# Shaping a nanobody to a bacterial monooxygenase

A surface made of helix, strand and loop poses a mixed chemical problem. Nonpolar side chains need close-fitting cover, while backbone groups and charges need partners to replace the water they lose on binding. The target here, a bacterial antibiotic biosynthesis monooxygenase, presented such a surface to a nanobody. All structures and binding effects described here came from computation, and none should be taken as a laboratory result.

Target sequence: MHEGKVHVVALFVAAPGKENELAELLESLVEPTRREAGCIRYDLLRGLPGEAGDFAFVEEWENEATLDAHSRSAHLQAVIPKVVPLLGAPANVARYRQIR

Starting nanobody: QVQLQESGGGLVQPGGSLRLSCAASGSTSSIFIIGWYRQAPGKQRELVAAIIRGDIIVYADSVKGRFTISRDNAKNTVYLQMNSLKPEDTAVYYCTATNDGFTKTYWGQGTQVTVSS

Predicted starting complex, target first:
């Protein structure tokens, strides 16, 4: 089956007092990820006051295979153990197809 | 689907110890992260300890040196040994599991740990 483009929203909630440290680690992913094959969009966002997440990535990938390769990339895998202890909840990643 | 069953909570004096257990069943081969979060009254949940990819162990700063996470793969069970307990460790402790890709998170029912004189 041919895989179409995949959009991703990843949400992060920081543990109390860990917001800045989390932001720095998430920011470190931006440039290496944008250089990956198949990465069309990889934007780090800060949540506005009152919103559910403190940070989000909004992503676009050529297909599921390139997204899967990203999940195994050295830069992501190195950061995961540093990010996990800074979270107030497990990260939430959702995948989408664009419909318009 | 993954089901998580927790046990081992209770009331303990400051300086005491408890061991929490989390038995996993179902599609356990899909688990990428398994560990413990806790939530004290009126506070946000926070990580306590986790095992990532079956080999990397992480702890929250507040529990390092006092808590130990371990696993028994034959029983699909993760343990949290909690030593030198303090009143600030009082919380509901939740076992959590997250799949590779982070698209699904599974939660246990929670077990109360109360540290009080």

Residues are numbered sequentially along each chain, not by an antibody scheme. Each mutant was compared with the parent sequence, meaning the best design up to that point, and all changes were in the binder.

In the starting model, the binder's CDR2 residues I52, I56 and V58 covered a helical patch formed by the target's I80, P81, V84 and P85. Framework residues Y37 and W107 lay against the target loop around P90, and framework D61 paired with the target's K18. CDR3 reached the target strand at V93.

## The polar rim and the strand contact

I33P/D100A, in CDR1 and CDR3, left predicted affinity about the same, and the starting sequence remained the parent. Proline lost I33's faint contact with the target's V84, while alanine gave up a salt bridge to R72 and only grazed Q77 and I80. That bridge may have been dispensable, although the nanobody also adopted a different pose.

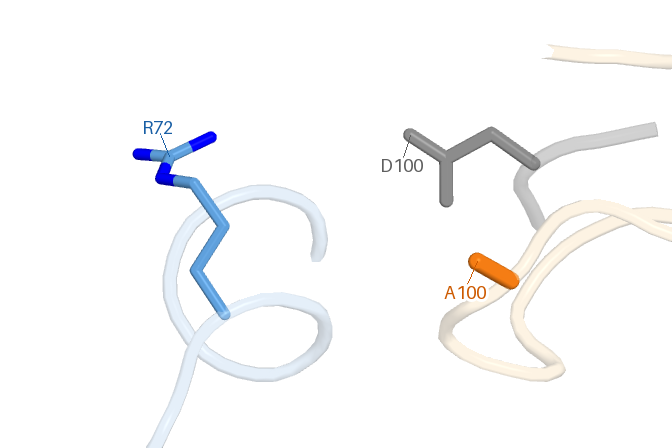
D100A near the target's R72, with the old side chain in gray, the new one in orange and target residues in blue. Here and below, any dashes link polar atoms that lie close in one sampled model; the discussion ignores those that don't recur across predictions.

R53S/Y59T/F102L was predicted to bind about as tightly as the parent and was not kept. In CDR2, position 53 lost its hydrogen bond to the target's Q77, and position 59 its light touch on P85. In CDR3, leucine lost contact with the target's I80 but retained the packing and backbone hydrogen bond with V93, which the binder's T103 now also leaned on. Losses and gains may have offset each other.

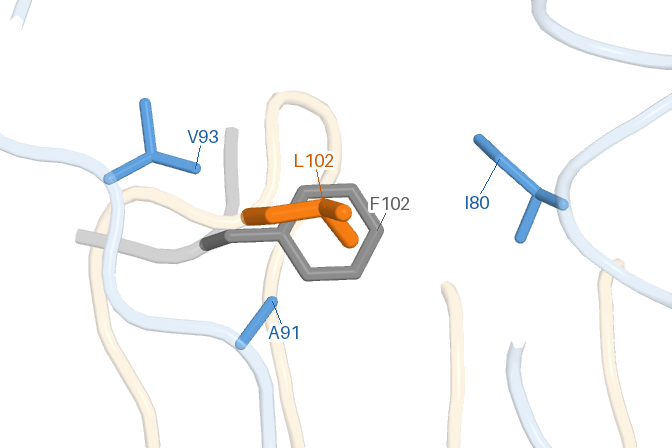
F102L with the target's I80, A91 and V93.

The CDR2 pair I52F/R53Y was predicted to destabilize the complex severely. I52 had nestled against the target's I80, P81 and V84, and R53 had bonded to Q77. The mutant had no reliable pose, so crowding by the aromatic rings was only a plausible explanation.

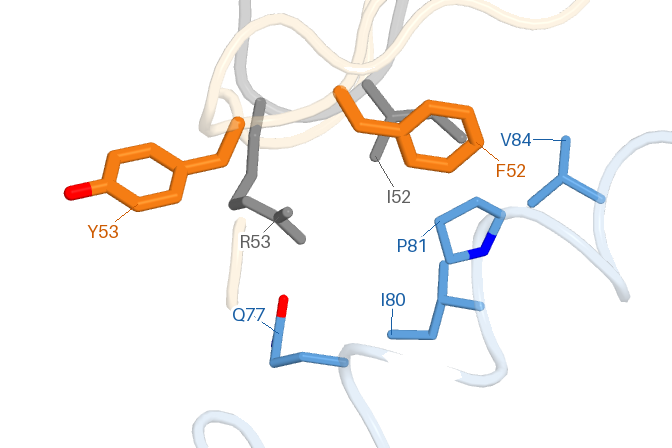
I52F/R53Y with the target's Q77, I80, P81 and V84.

With F102M alone, predicted affinity increased, and this mutant became the parent. Like phenylalanine, methionine packed on the target's I80 and V93 and made the backbone hydrogen bond to V93. New hydrogen bonds appeared in the framework, from the binder's Y37 to the backbone of the target's A89, and between the backbones of binder L47 and target L87. The flexible side chain may have let the whole nanobody settle more closely.

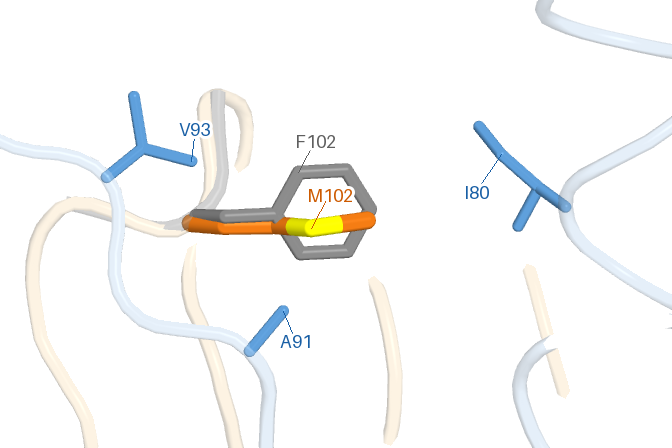
F102M with the target's I80, A91 and V93.

## The helical patch and the neighboring loop

V58Y/T105Y was predicted to bind much more weakly. V58 in CDR2 had rested on the target's P81, V84 and P85, and T105 in CDR3 on P90. No dependable pose emerged, perhaps because one or both sites lacked room for tyrosine.

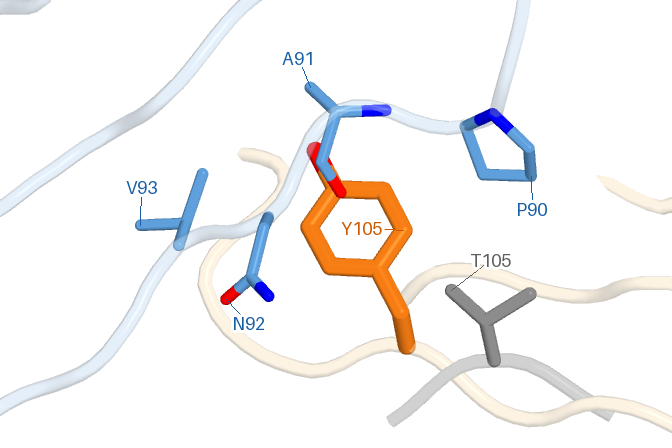
T105Y with the target's P90, A91, N92 and V93.

Predicted affinity fell sharply with I52V/I56L. L56 still packed on the target's P81, but the shorter V52 merely brushed I80 and V84. The binder's R53 gained a hydrogen bond to the backbone of Q77, yet V58 left P81 and both new framework hydrogen bonds disappeared. An underfilled contact at position 52 was a reasonable suspect, though the leucine could have contributed.

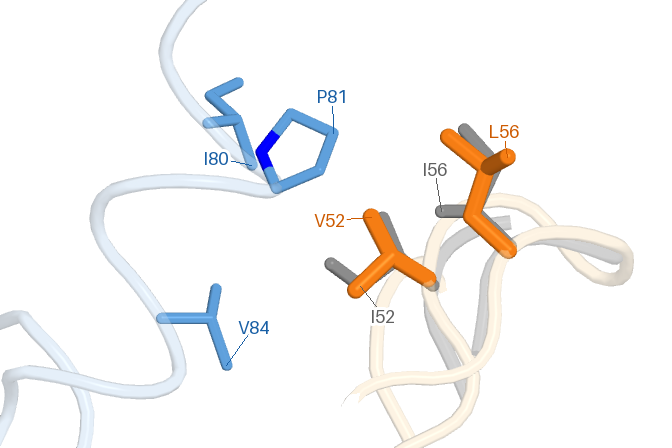
I52V/I56L with the target's I80, P81 and V84.

A50V/I56L/T103P was predicted to destabilize the complex greatly and gave no trustworthy pose. In the parent, CDR2's A50 had just reached the target's V84, I56 had covered P81, and T103 had skimmed V93 and R95. Proline lacks a backbone NH and restricts the chain, so it might have disturbed the strand pairing at neighboring M102.

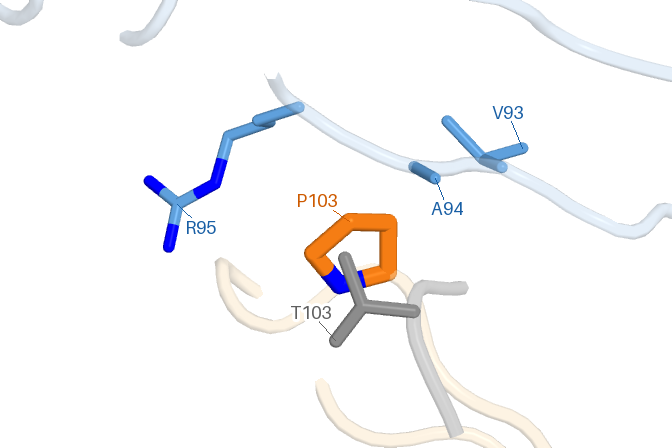
T103P with the target's V93, A94 and R95.

For I56R/V58N/G101L, the predicted loss of affinity was large. Arginine still lay on the target's P81, but the polar N58 held only P85, abandoning P81 and V84. In CDR3, leucine added little to glycine's faint contact with V93, just brushing S71 and R95 as well. The framework hydrogen bonds and Y37's packing on the target's G88 were lost. Polar groups probably made poor cover for this nonpolar patch.

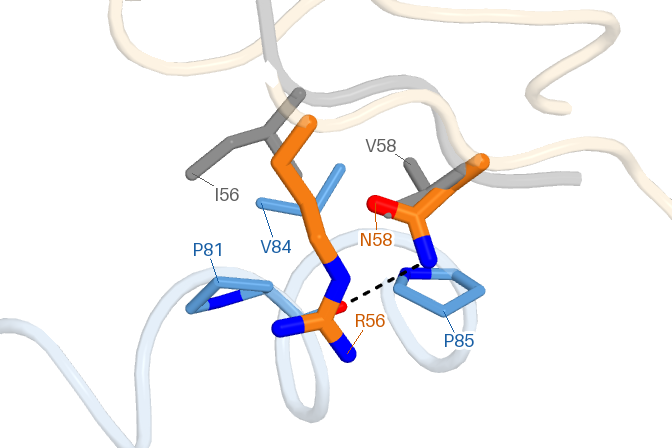
V58N and I56R with the target's P81, V84 and P85.

I56M/Y59D was predicted to bind more weakly. Methionine maintained the packing on the target's P81, and aspartate touched P85 as lightly as tyrosine had. The backbone bond between binder L47 and target L87 vanished, but the local contacts did not explain why.

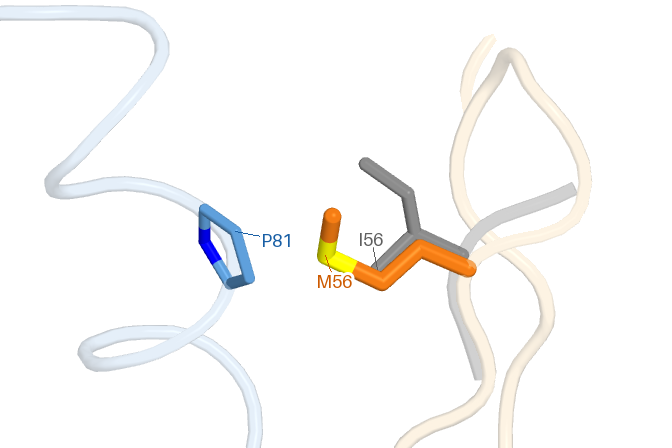
I56M with the target's P81.

## CDR3 along the target strand

I56L/G101Y/T103A lowered predicted affinity substantially. L56 stayed on the target's P81, Y101 packed on L67, D68 and S71 and hydrogen-bonded to D68, and A103 made a backbone bond to V93. However, both framework hydrogen bonds and the binder's D61 salt bridge to K18 were gone. The new CDR3 contacts may have come at the cost of the framework's fit.

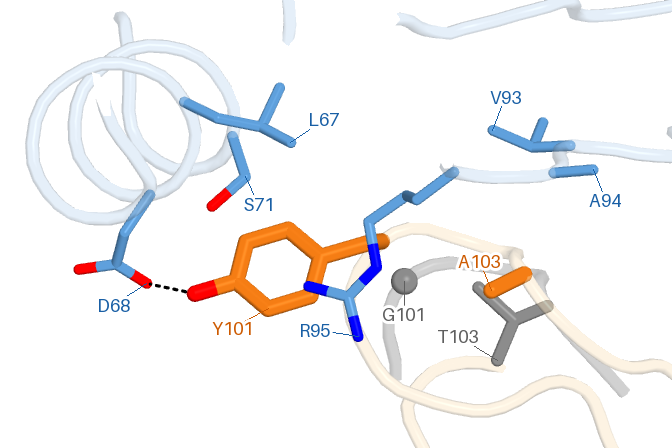
G101Y/T103A with the target's L67, D68, S71, V93, A94 and R95.

I33V/G101K/T103K was predicted to bind far more weakly, and its placement was uncertain. The replaced residues had made only glancing contacts, I33 with the target's V84 and the CDR3 pair around V93 and R95. Repulsion between the lysines and R95 was one possible cause.

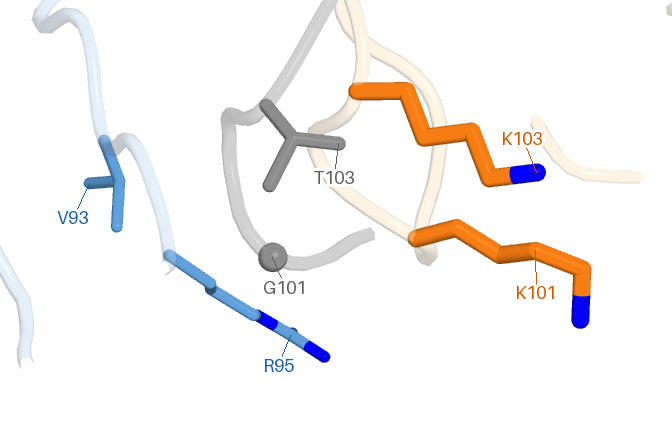
G101K/T103K laid onto the parent's pose, with the target's V93 and R95.

Y59R/G101D/T103V was predicted to destabilize the complex strongly. D101 formed a salt bridge with the target's R95, and V103 packed more fully on V93 and R95 than threonine had. Meanwhile, R59 lost touch with P85, the binder's I52 came off I80, and both framework hydrogen bonds broke. Attractive local contacts apparently could not make up for losses elsewhere.

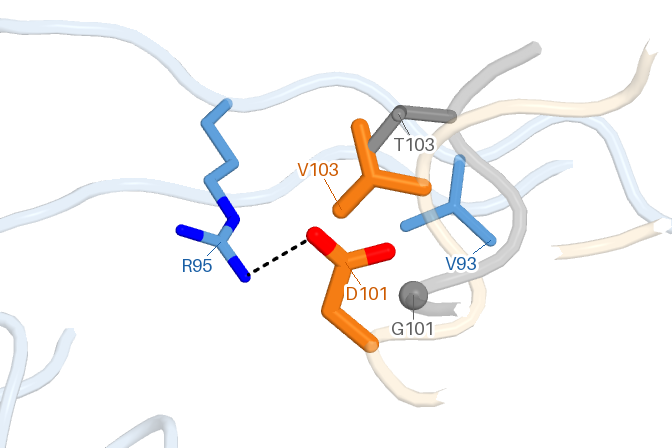
T103V and G101D with the target's V93 and R95.

## CDR1 and its neighbors around the helix

F32Y/D100R was predicted to bind more tightly and became the parent. In CDR1, tyrosine preserved phenylalanine's packing on the target's I80 and added a hydrogen bond to Q77, as its hydroxyl allows. D100 had by then no lasting target contact, whereas R100 packed against R72 despite their like charges. Arginines can stack, but neither change was tested alone, so the credit could not be divided.

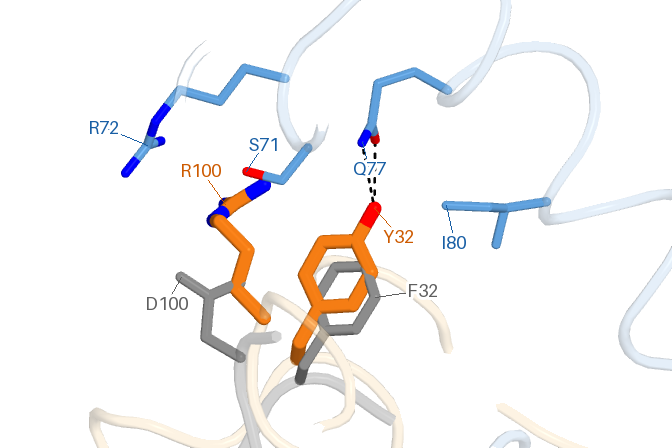
F32Y/D100R with the target's S71, R72, Q77 and I80.

The single change I52L caused a large decrease in predicted affinity. Leucine still packed on the target's I80 and P81 but no longer on V84. Because the isomers have the same size, the result pointed to shape: isoleucine's branch next to the backbone seemed to suit this patch.

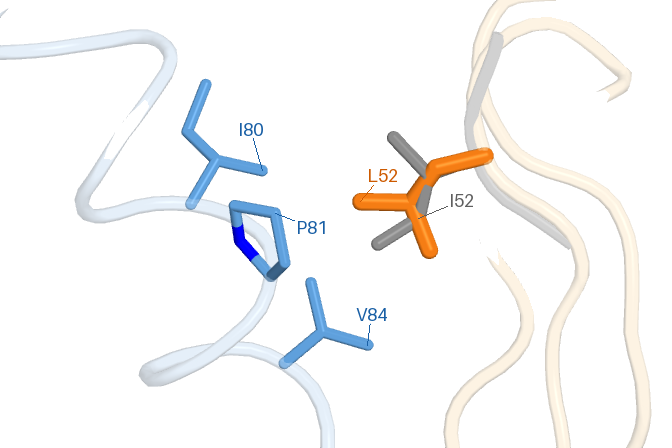
I52L with the target's I80, P81 and V84.

Y32G/I52L/R53T was predicted to bind much more weakly. It combined the leucine with removal of the side chains that had hydrogen-bonded to the target's Q77, including the ring on I80. No credible pose was found, and I52L alone might have accounted for the decline.

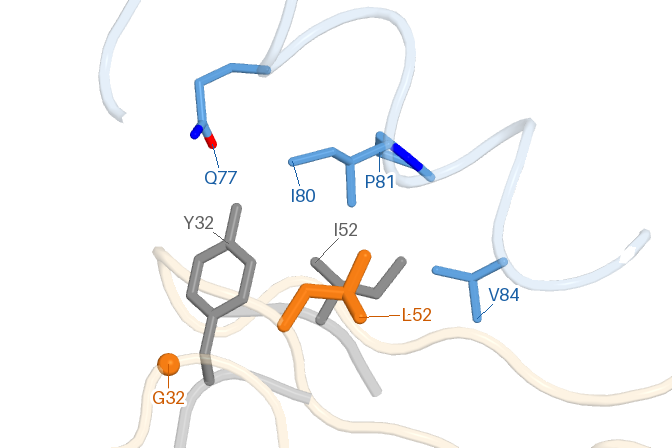
I52L and Y32G with the target's Q77, I80, P81 and V84.

S30T/G101D/T105S was predicted to stabilize the complex and became the parent. Position 30 in CDR1 made no persistent contact before or after, and S105 packed on the target's P90 as threonine had. The clear addition was D101's salt bridge to R95. It may have helped, but the same bridge had formed in Y59R/G101D/T103V, so it did not guarantee a gain.

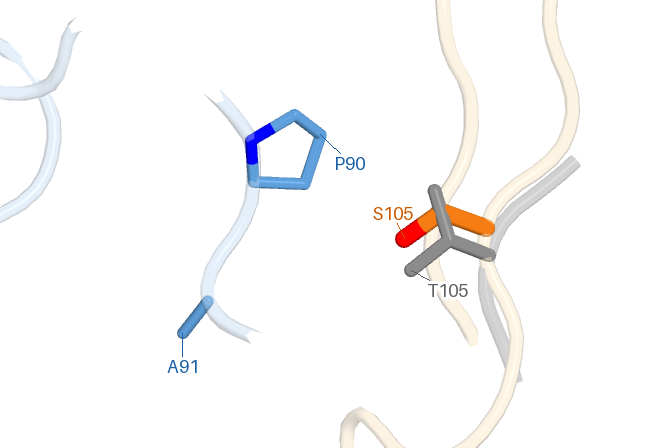
T105S with the target's P90 and A91.

With I33W/I52Y, predicted affinity decreased steeply. Large rings replaced I33, which had grazed the target's V84, and I52, which had fitted against I80, P81 and V84. The mutant could not be placed with confidence, possibly because of crowding.

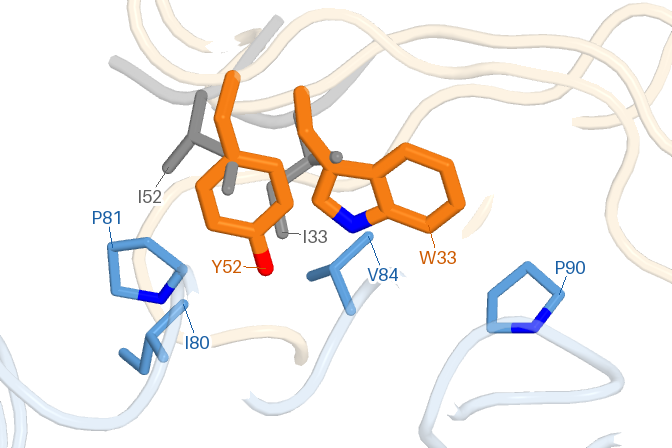
I52Y and I33W with the target's I80, P81, V84 and P90.

## The interface as a whole

The best design carried S30T/F32Y/D100R/G101D/F102M/T105S. It was predicted to bind far more tightly than the starting nanobody, with a confidently modelled interface.

Final nanobody: QVQLQESGGGLVQPGGSLRLSCAASGSTSTIYIIGWYRQAPGKQRELVAAIIRGDIIVYADSVKGRFTISRDNAKNTVYLQMNSLKPEDTAVYYCTATNRDMTKSYWGQGTQVTVSS

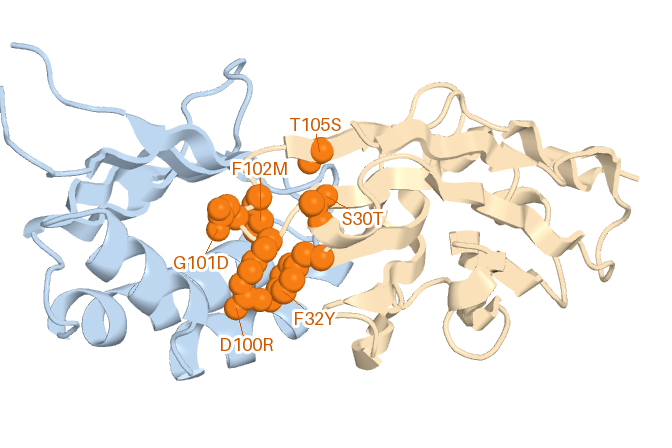
The final complex, with the target in pale blue, the binder in pale orange and side chains that differ from the start as orange spheres.

The predictions favored compact, nonpolar cover for the target's I80, P81, V84 and P85, supplied by the binder's I52, I56 and V58. The evidence was clearest for isoleucine at 52, where even leucine was costly. They also favored preserving the framework's hold, with binder Y37, L47 and W107 along the target's L87 to P90 loop and D61 paired with K18.

In CDR3, the predictions favored methionine at 102, spanning the target's I80 and V93 with its backbone bonded to the strand. With less certainty, since they arrived with other changes, they supported aspartate at 101 facing R95, a small side chain at 105 on P90, arginine at 100 beside R72, and tyrosine at 32 bonding to Q77. On the same qualified basis, they argued against aromatic bulk at 52 and 58, polar groups over the helical patch, lysines near R95, and new contacts gained at the expense of the framework's hydrogen bonds.